# Nanobody mutations against a barstar family protein

The target is a barstar family protein from Brevundimonas sp.: MPLRLEIESGKIDGLEDVHDLVAELPGLPIWFGRNLDALSELAYFVKEPLDIVLINSSALERRLGRRDYKALMSTLEDIRDSPNDDPNWQPVTLTLTPLRR

The starting nanobody, numbered sequentially like the target, is: QVQLQESGGGLVQAGGSLRLSCAASGSSFIIIATGWYRQAPGKEREFVATIYSNGETAYADSVKGRFTISRDNAKNTVYLQMNSLKPEDTAVYYCAVFVRRSSGRRRFRRYWGQGTQVTVSS

Modelled complex:
């Protein structure tokens, strides 16, 4: 079954909240780093395919500020855009839902 | 292509020290993280330590306070200083380097070293 990482913009006040969500993923080692570099290698450490979903993604820049938003999105897009033939790299999808009503 | 050169393993008495090195070379890559893992006979490979490009480190509980991971940026070399060694530290130690291409399409890849034997005698 695919794992799901939901980043709900209304519940995000900084990158630490994103790292909290990542740390809750089943099977992730407790030593897993709380930084964007560690996030970049997440697909090597999850044990199942991963769906990353950004809910109300249009609001995320306001919640994080421009610098942190750009850093997070660059990281997530790099993960999505890095197809990898290593059998230990789990498939990752990134879905943006710009508005929530 | 990334090339890894590991060194520093060997036989040591309990209480002794060893320093492992992992040198990465190649072109068109940015190193994101370098880690050490170990595998004893008949056991699963286990995490030892990692260092990220931002300098942050993480350690397995079993080695905290005894092992230190560090990086020489000029040589793209990561060191694992192992102090107060115990017989249960006996294993083949593997370097793992996680990279991103520095140009072109962004591609993440992990490379493993060949492993180096560490044997701690009582």
């Amino acid at each position: 079954m695919p794992l799901r990482l939901e980043i709900e913009s209304g519940k995000i006040d900084g990158l630490e909240d994103v790292h909290d969500l990542v740390a809750e993923l089943p099977g992730l080692p407790i030593w897993f780093g709380r930084n964007l570099d560690a996030l970049s290698e997440l697909a090597y450490f999850v044990k199942e395919p991963l769906d990353i979903v950004l809910i109300n993604s249009s609001a995320l820049e306001r919640r994080l500020g421009r610098r942190d938003y750009k850093a997070l999105m660059s990281t997530l897009e790099d993960i999505r855009d890095s197809p990898n033939d290593d059998p230990n790299w789990q498939p990752v999808t990134l879905t943006l839902t710009p508005l929530r009503r | 292509q990334v090339q890894l050169q590991e060194s520093g393993g060997g036989l040591v008495q309990a209480g002794g020290s060893l320093r492992l090195s992992c040198a990465a070379s190649g072109s068109s890559f940015i190193i994101i993280a370098t880690g050490w893992y170990r595998q004893a006979p008949g056991k699963e490979r286990e995490f030892v330590a990692t260092i990220y490009s931002n300098g942050e480190t993480a350690y397995a509980d079993s080695v905290k306070g005894r092992f230190t991971i560090s990086r020489d940026n000029a040589k793209n070399t990561v060191y694992l200083q192992m102090n107060s060694l115990k017989p249960e530290d006996t294993a083949v130690y593997y370097c793992a380097v996680f990279v991103r291409r520095s140009s072109g399409r962004r591609r993440f890849r992990r490379y493993w070293g060949q492993g180096t034997q560490v044997t701690v005698s009582s």

All structures and binding effects here come from computation, not from measurement.

## Contacts along the target's helices and adjoining loops

Variant 1. The starting nanobody is the first baseline, and its CDR1 residue Ala33 only grazes the target's Glu41. What does A33Y do?

Prediction: The mutation is computed to be strongly unfavorable. No reliable binding pose emerges, perhaps because a tyrosine ring needs more room than this spot offers.

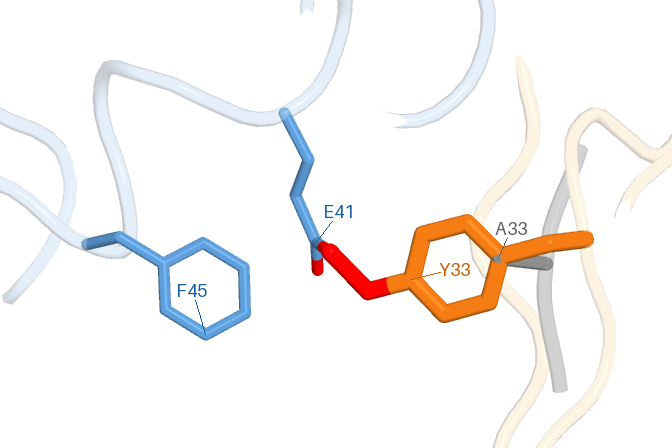
A33Y beside target Glu41 and Phe45, with the old side chain gray, the new one orange and target residues blue. These views use one predicted model apiece and draw its polar contacts as dashes; some don't hold up in repeat predictions, and the text doesn't count them.

Variant 2. Arg110 in CDR3 packs against the target's Tyr44 and hydrogen-bonds to it through its own backbone. How does R110K compare?

Prediction: The computed effect is neutral, so arginine stays. Lysine still packs on Tyr44 and forms a salt bridge with target Glu41, while binder Arg100 pairs with target Asp78. Either long, positive side chain seems to serve.

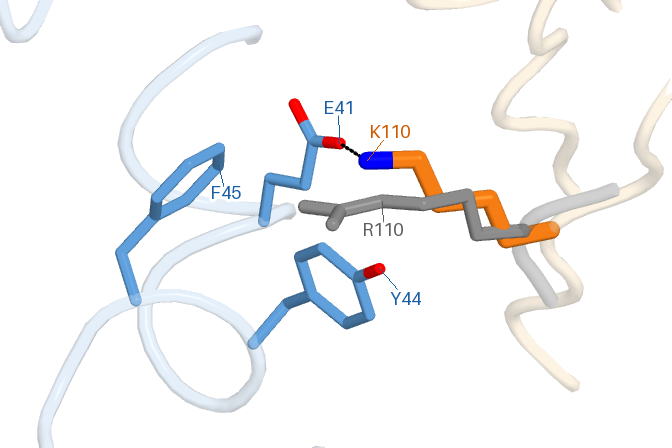
R110K with target Glu41, Tyr44 and Phe45.

Variant 3. Arg106 in CDR3 hydrogen-bonds to target Ser74, packs and forms a salt bridge with Asp78, and bonds to Ser82 through its backbone. What follows from R106P?

Prediction: Proline is computed to be favorable and enters the baseline. It packs on target Asp78 and Asp81 and keeps the Ser82 bond. Binder Arg100 pairs with Asp78, and binder Ala58 meets target Trp31. Proline restricts the backbone, so it may hold the loop in a useful shape while another arginine supplies the charge.

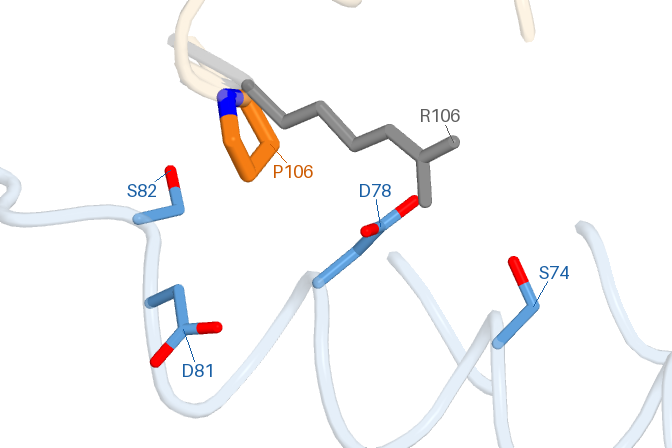
R106P with target Ser74, Asp78, Asp81 and Ser82.

Variant 4. Arg109 in CDR3 forms a salt bridge with the target's Asp85. What is the effect of R109K?

Prediction: This variant is computed to be about level with the baseline and is not kept. Lysine loses the bridge and merely brushes target Tyr44. Binder Arg105 gains a bridge to target Asp81, which may compensate.

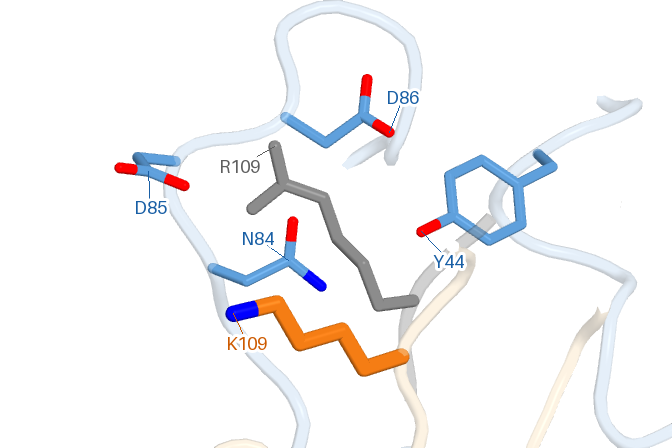
R109K with target Tyr44, Asn84, Asp85 and Asp86.

## The surface from Gly33 to Tyr44

Variant 5. Phe98 in CDR3 lies against the target's Ser40, Glu41, Tyr44 and Trp89. How does F98S fare?

Prediction: Serine is computed to be highly unfavorable. It touches and hydrogen-bonds to Glu41 but loses the rest of the ring's packing, and some CDR2 contacts go too. A small polar group probably leaves this partly aromatic surface uncovered.

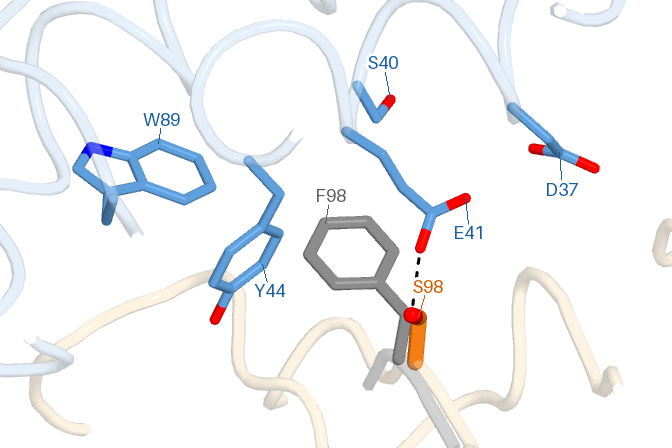
F98S with target Asp37, Ser40, Glu41, Tyr44 and Trp89.

Variant 6. Ile32 in CDR1 packs on target Asp37. In the present baseline, binder Arg110 has a salt bridge to target Glu41 as well as its Tyr44 contacts. What happens with I32Y+R110N?

Prediction: The pair is computed to be very unfavorable, and the model cannot place the nanobody with confidence. Extra bulk at position 32 or lost reach and charge at 110 could be responsible.

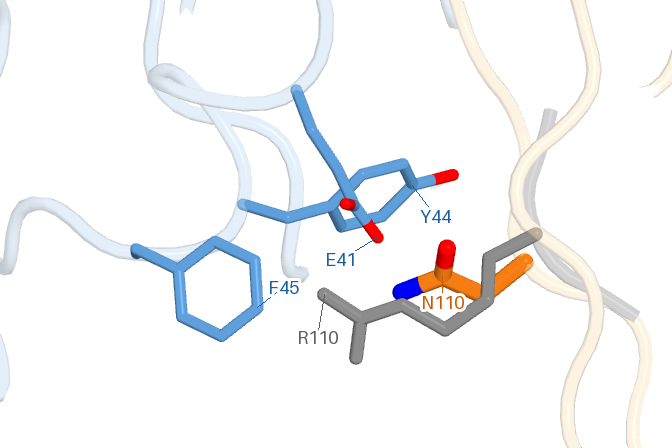
R110N, overlaid on the baseline's pose, with target Glu41, Tyr44 and Phe45.

Variant 7. Tyr52 in CDR2 hydrogen-bonds to the backbone of target Gly33 and packs on Gly33, Asn35, Asp37 and Ala38. Binder Arg110 still engages target Glu41 and Tyr44. What about Y52H+R110L?

Prediction: Together they are computed to be strongly unfavorable, with no dependable pose. Histidine is shorter than tyrosine and leucine cannot form a salt bridge, but the two effects cannot be separated.

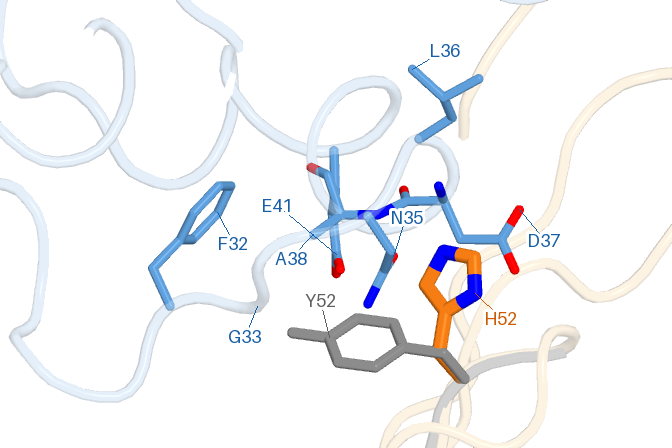
Y52H, overlaid on the baseline's pose, with target Gly33, Asn35, Asp37 and Ala38.

Variant 8. Binder Tyr52 has the same contacts, from target Gly33 to Ala38. What does Y52L do alone?

Prediction: This single mutation is computed to be severely unfavorable and leaves the pose uncertain. Leucine offers neither a flat ring nor a hydroxyl, which suggests that this site needs tyrosine's shape, its hydrogen bonding or both.

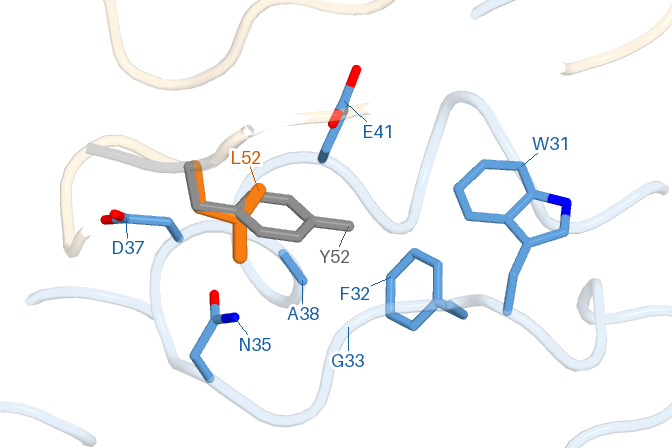
Y52L, overlaid on the baseline's pose, with target Gly33, Asn35, Asp37 and Ala38.

Variant 9. Glu56 in CDR2 packs against and hydrogen-bonds to target Asn35, while binder Phe98 covers target Ser40, Glu41, Tyr44 and Trp89. How does E56I+F98W turn out?

Prediction: The computed effect is strongly unfavorable, and no convincing complex forms. Isoleucine's side chain cannot hydrogen-bond, and tryptophan may be too large; either could be the cause.

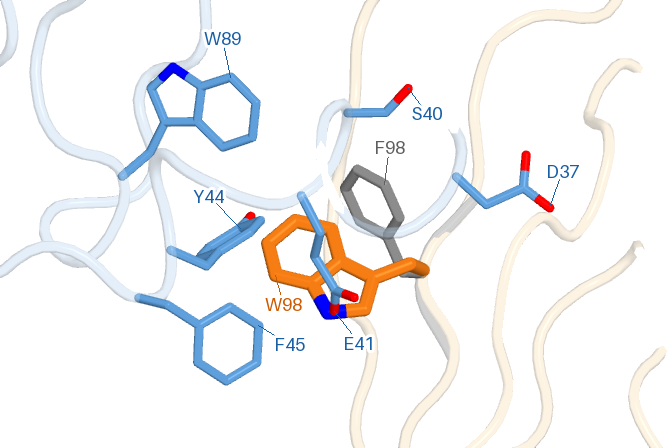
F98W, overlaid on the baseline's pose, with target Ser40, Glu41, Tyr44 and Trp89.

Variant 10. Binder Phe98 again starts against target Ser40, Glu41, Tyr44 and Trp89. What is expected of F98I?

Prediction: Isoleucine is computed to be unfavorable, though less so than serine. It keeps the packing on Glu41 and Tyr44 but loses Ser40 and Trp89. Hydrophobic bulk seems to replace only part of what the ring provides.

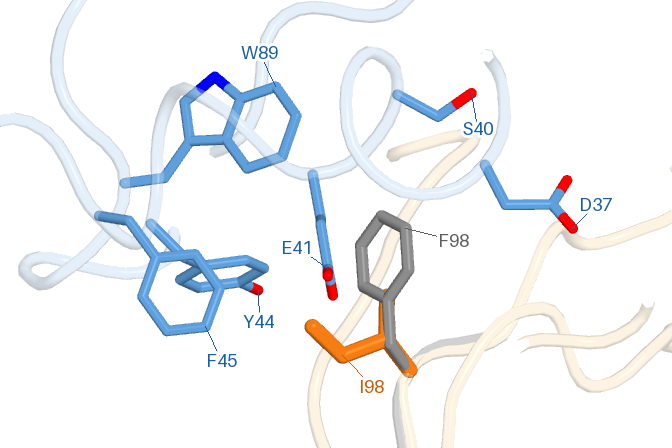
F98I with target Ser40, Glu41, Tyr44 and Trp89.

## The patch between Ser40 and Ser82

Variant 11. Phe108 in CDR3 packs on target Ser40, Asp78, Ile79, Ser82 and Trp89, and its backbone bonds to Ser82 and Asn84. What does F108I bring?

Prediction: The mutation is computed to be favorable, and the baseline now carries R106P+F108I. Isoleucine gives up Ile79 and the Asn84 bond but keeps the other contacts. Binder Phe98 trades target Ser40 and Trp89 for Phe45, and binder Thr50 reaches target Trp31. A more compact hydrophobic group may let the surfaces settle together better.

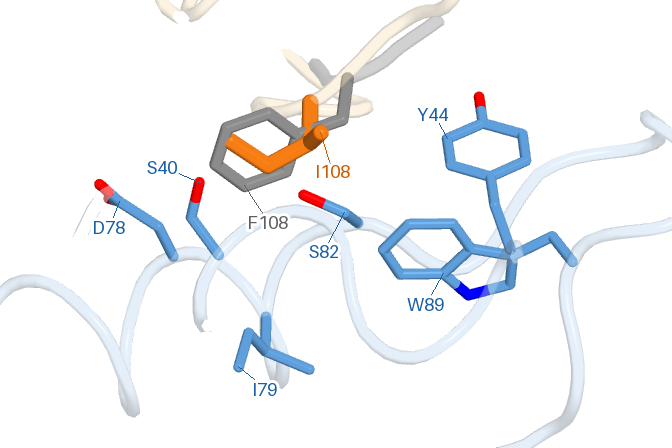
F108I with target Ser40, Asp78, Ile79, Ser82 and Trp89.

Variant 12. Binder Ile108 now packs on target Ser40, Asp78, Ser82 and Trp89, with a backbone bond to Ser82. How does I108W compare?

Prediction: Tryptophan is computed to be highly unfavorable. It still touches Ser40, Asp78 and Trp89, but its backbone bond moves to Asn84. Binder Phe98 leaves target Phe45, and binder Thr50 leaves target Trp31. The large ring system may push the nanobody out of its best fit.

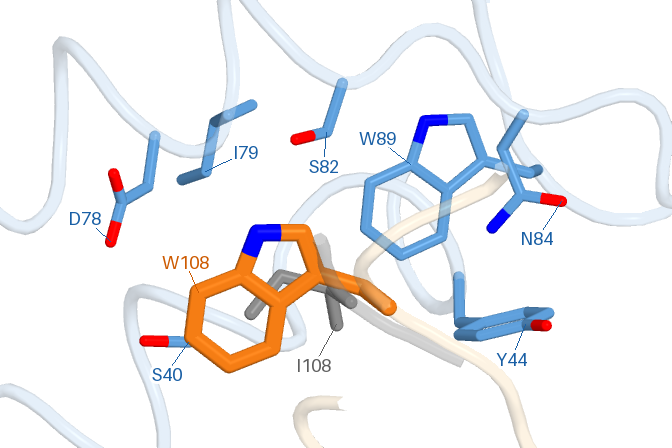
I108W with target Ser40, Asp78, Ser82, Asn84 and Trp89.

Variant 13. With binder Ile108 on that same patch of target Ser40, Asp78, Ser82 and Trp89, what does I108T do?

Prediction: A strongly unfavorable effect is computed. Threonine keeps the backbone bond and adds a side-chain bond to Ser82, yet loses all of isoleucine's packing. Both residues are branched, so nonpolar bulk of the right size is probably what matters.

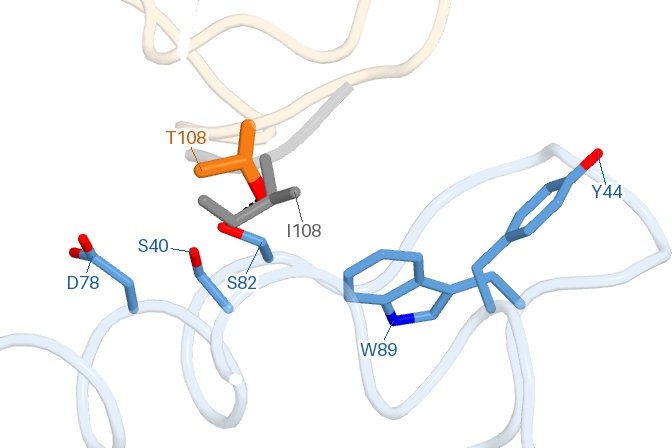
I108T with target Ser40, Tyr44, Asp78, Ser82 and Trp89.

## Around Glu41, Tyr44 and Asp78

Variant 14. Asn54 in CDR2 lightly touches target Asn35 and Asp37, and binder Phe98 now rests on target Glu41, Tyr44 and Phe45. What comes of N54Q+F98Y?

Prediction: The combination is computed to be very unfavorable and gives no trustworthy pose. The additions, a methylene and a hydroxyl, are small, and the contacts do not reveal which matters.

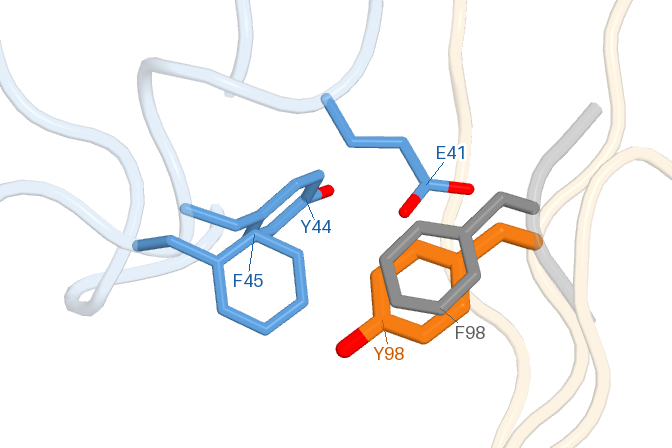
F98Y with target Glu41, Tyr44 and Phe45.

Variant 15. Binder Arg109 now only skims target Tyr44. Binder Arg110 packs on target Tyr44 and Asn88, hydrogen-bonds to both and forms a salt bridge with Asp86. How does R109M+R110T fare?

Prediction: This variant is computed to be strongly unfavorable, with no well-defined pose. It removes positive charge facing an acidic target loop. Arg110 has more contacts to lose, but its role is not isolated.

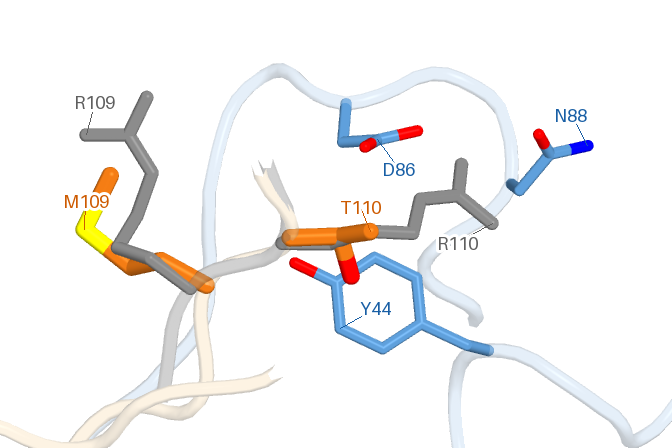
R109M+R110T, overlaid on the baseline's pose, with target Tyr44, Asp86 and Asn88.

Variant 16. Binder Phe98 packs on target Glu41, Tyr44 and Phe45, and binder Ile108 on target Ser40, Asp78, Ser82 and Trp89. What is the result of F98E+I108M?

Prediction: These mutations are computed to be severely unfavorable, and the binding pose is unresolved. Glutamate would put a negative charge near Glu41, a plausible cause, although methionine may contribute.

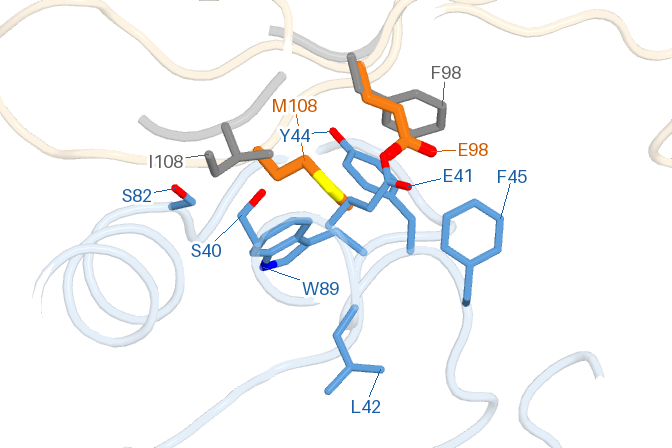
F98E+I108M, overlaid on the baseline's pose, with target Ser40, Glu41, Tyr44, Phe45, Ser82 and Trp89.

Variant 17. Arg100 in CDR3 forms salt bridges with target Asp37 and Asp78. What does R100K change?

Prediction: Lysine is computed to make little difference, and the baseline stands. It packs on Asp78 and keeps that bridge while losing the one to Asp37, which therefore appears dispensable.

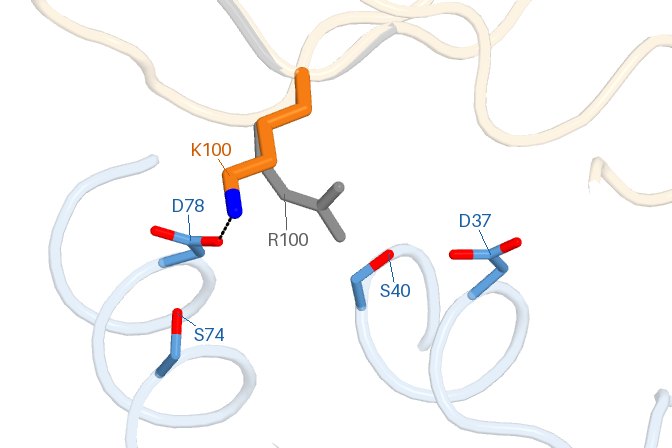
R100K with target Asp37, Ser40, Ser74 and Asp78.

Variant 18. Ala33 in CDR1 makes faint contact with target Glu41, as does Tyr59 in CDR2 with target Trp31. What does A33S+Y59R do?

Prediction: The pair is computed to be strongly favorable and becomes the baseline. Ser33 hydrogen-bonds to Glu41, while Arg59 remains only loosely in touch with Trp31. Binder Ile108 gains a backbone bond to target Tyr44 but stops packing on Ser82 and Trp89. Serine may fit where tyrosine could not, and arginine may suit the target's acidic character, but neither is tested alone.

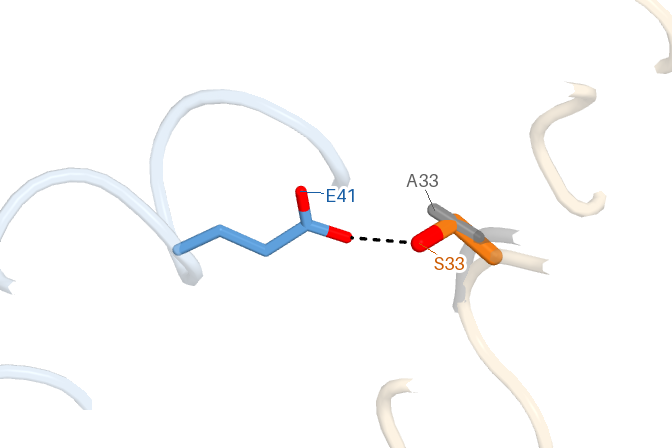
A33S with target Glu41.

## The whole interface

The best design carries A33S+Y59R+R106P+F108I. Its modelled interface is confident, and it is computed to be far more favorable than the start: QVQLQESGGGLVQAGGSLRLSCAASGSSFIIISTGWYRQAPGKEREFVATIYSNGETARADSVKGRFTISRDNAKNTVYLQMNSLKPEDTAVYYCAVFVRRSSGRPRIRRYWGQGTQVTVSS

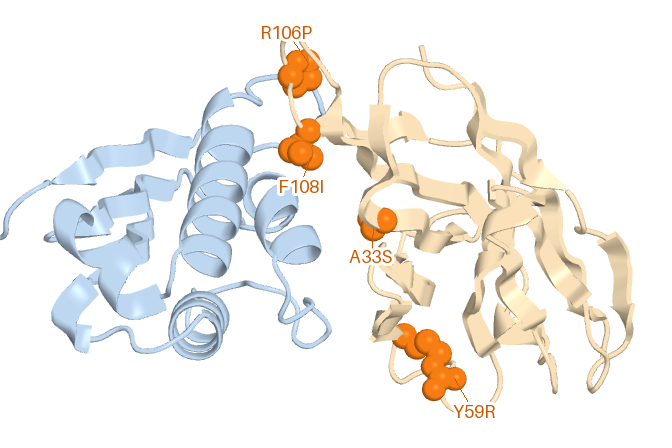
The final complex, with the target pale blue, the binder pale orange and side chains that differ from the start as orange spheres.

The predictions favor a binder that combines closely sized packing groups with polar partners for an acidic surface. The clearest preferences are tyrosine at binder position 52, against the target's Gly33 to Ala38 stretch; phenylalanine at 98, over Glu41, Tyr44 and Phe45; and isoleucine at 108, by Ser40 and Asp78. Proline is favored at 106, beside target Ser82. Position 33, facing target Glu41, appears to need a small residue, with serine favored in combination with Arg59.

Around this core, binder Arg100 and Arg107 pair with target Asp78, Arg105 with Asp81, and Arg110 with Asp86. Lysine is tolerated at 100, 109 and 110. Binder Ile32 and Ser53 contact target Asp37, Glu56 bonds to Asn35, and framework Phe47 packs on Trp31.

The predictions argue against large rings at 33, leucine at 52, tryptophan at 108, and small polar residues at 98 or 108, where a new hydrogen bond does not make up for lost packing. Removing the charge at 110 also looks risky, although that evidence comes only from paired mutations.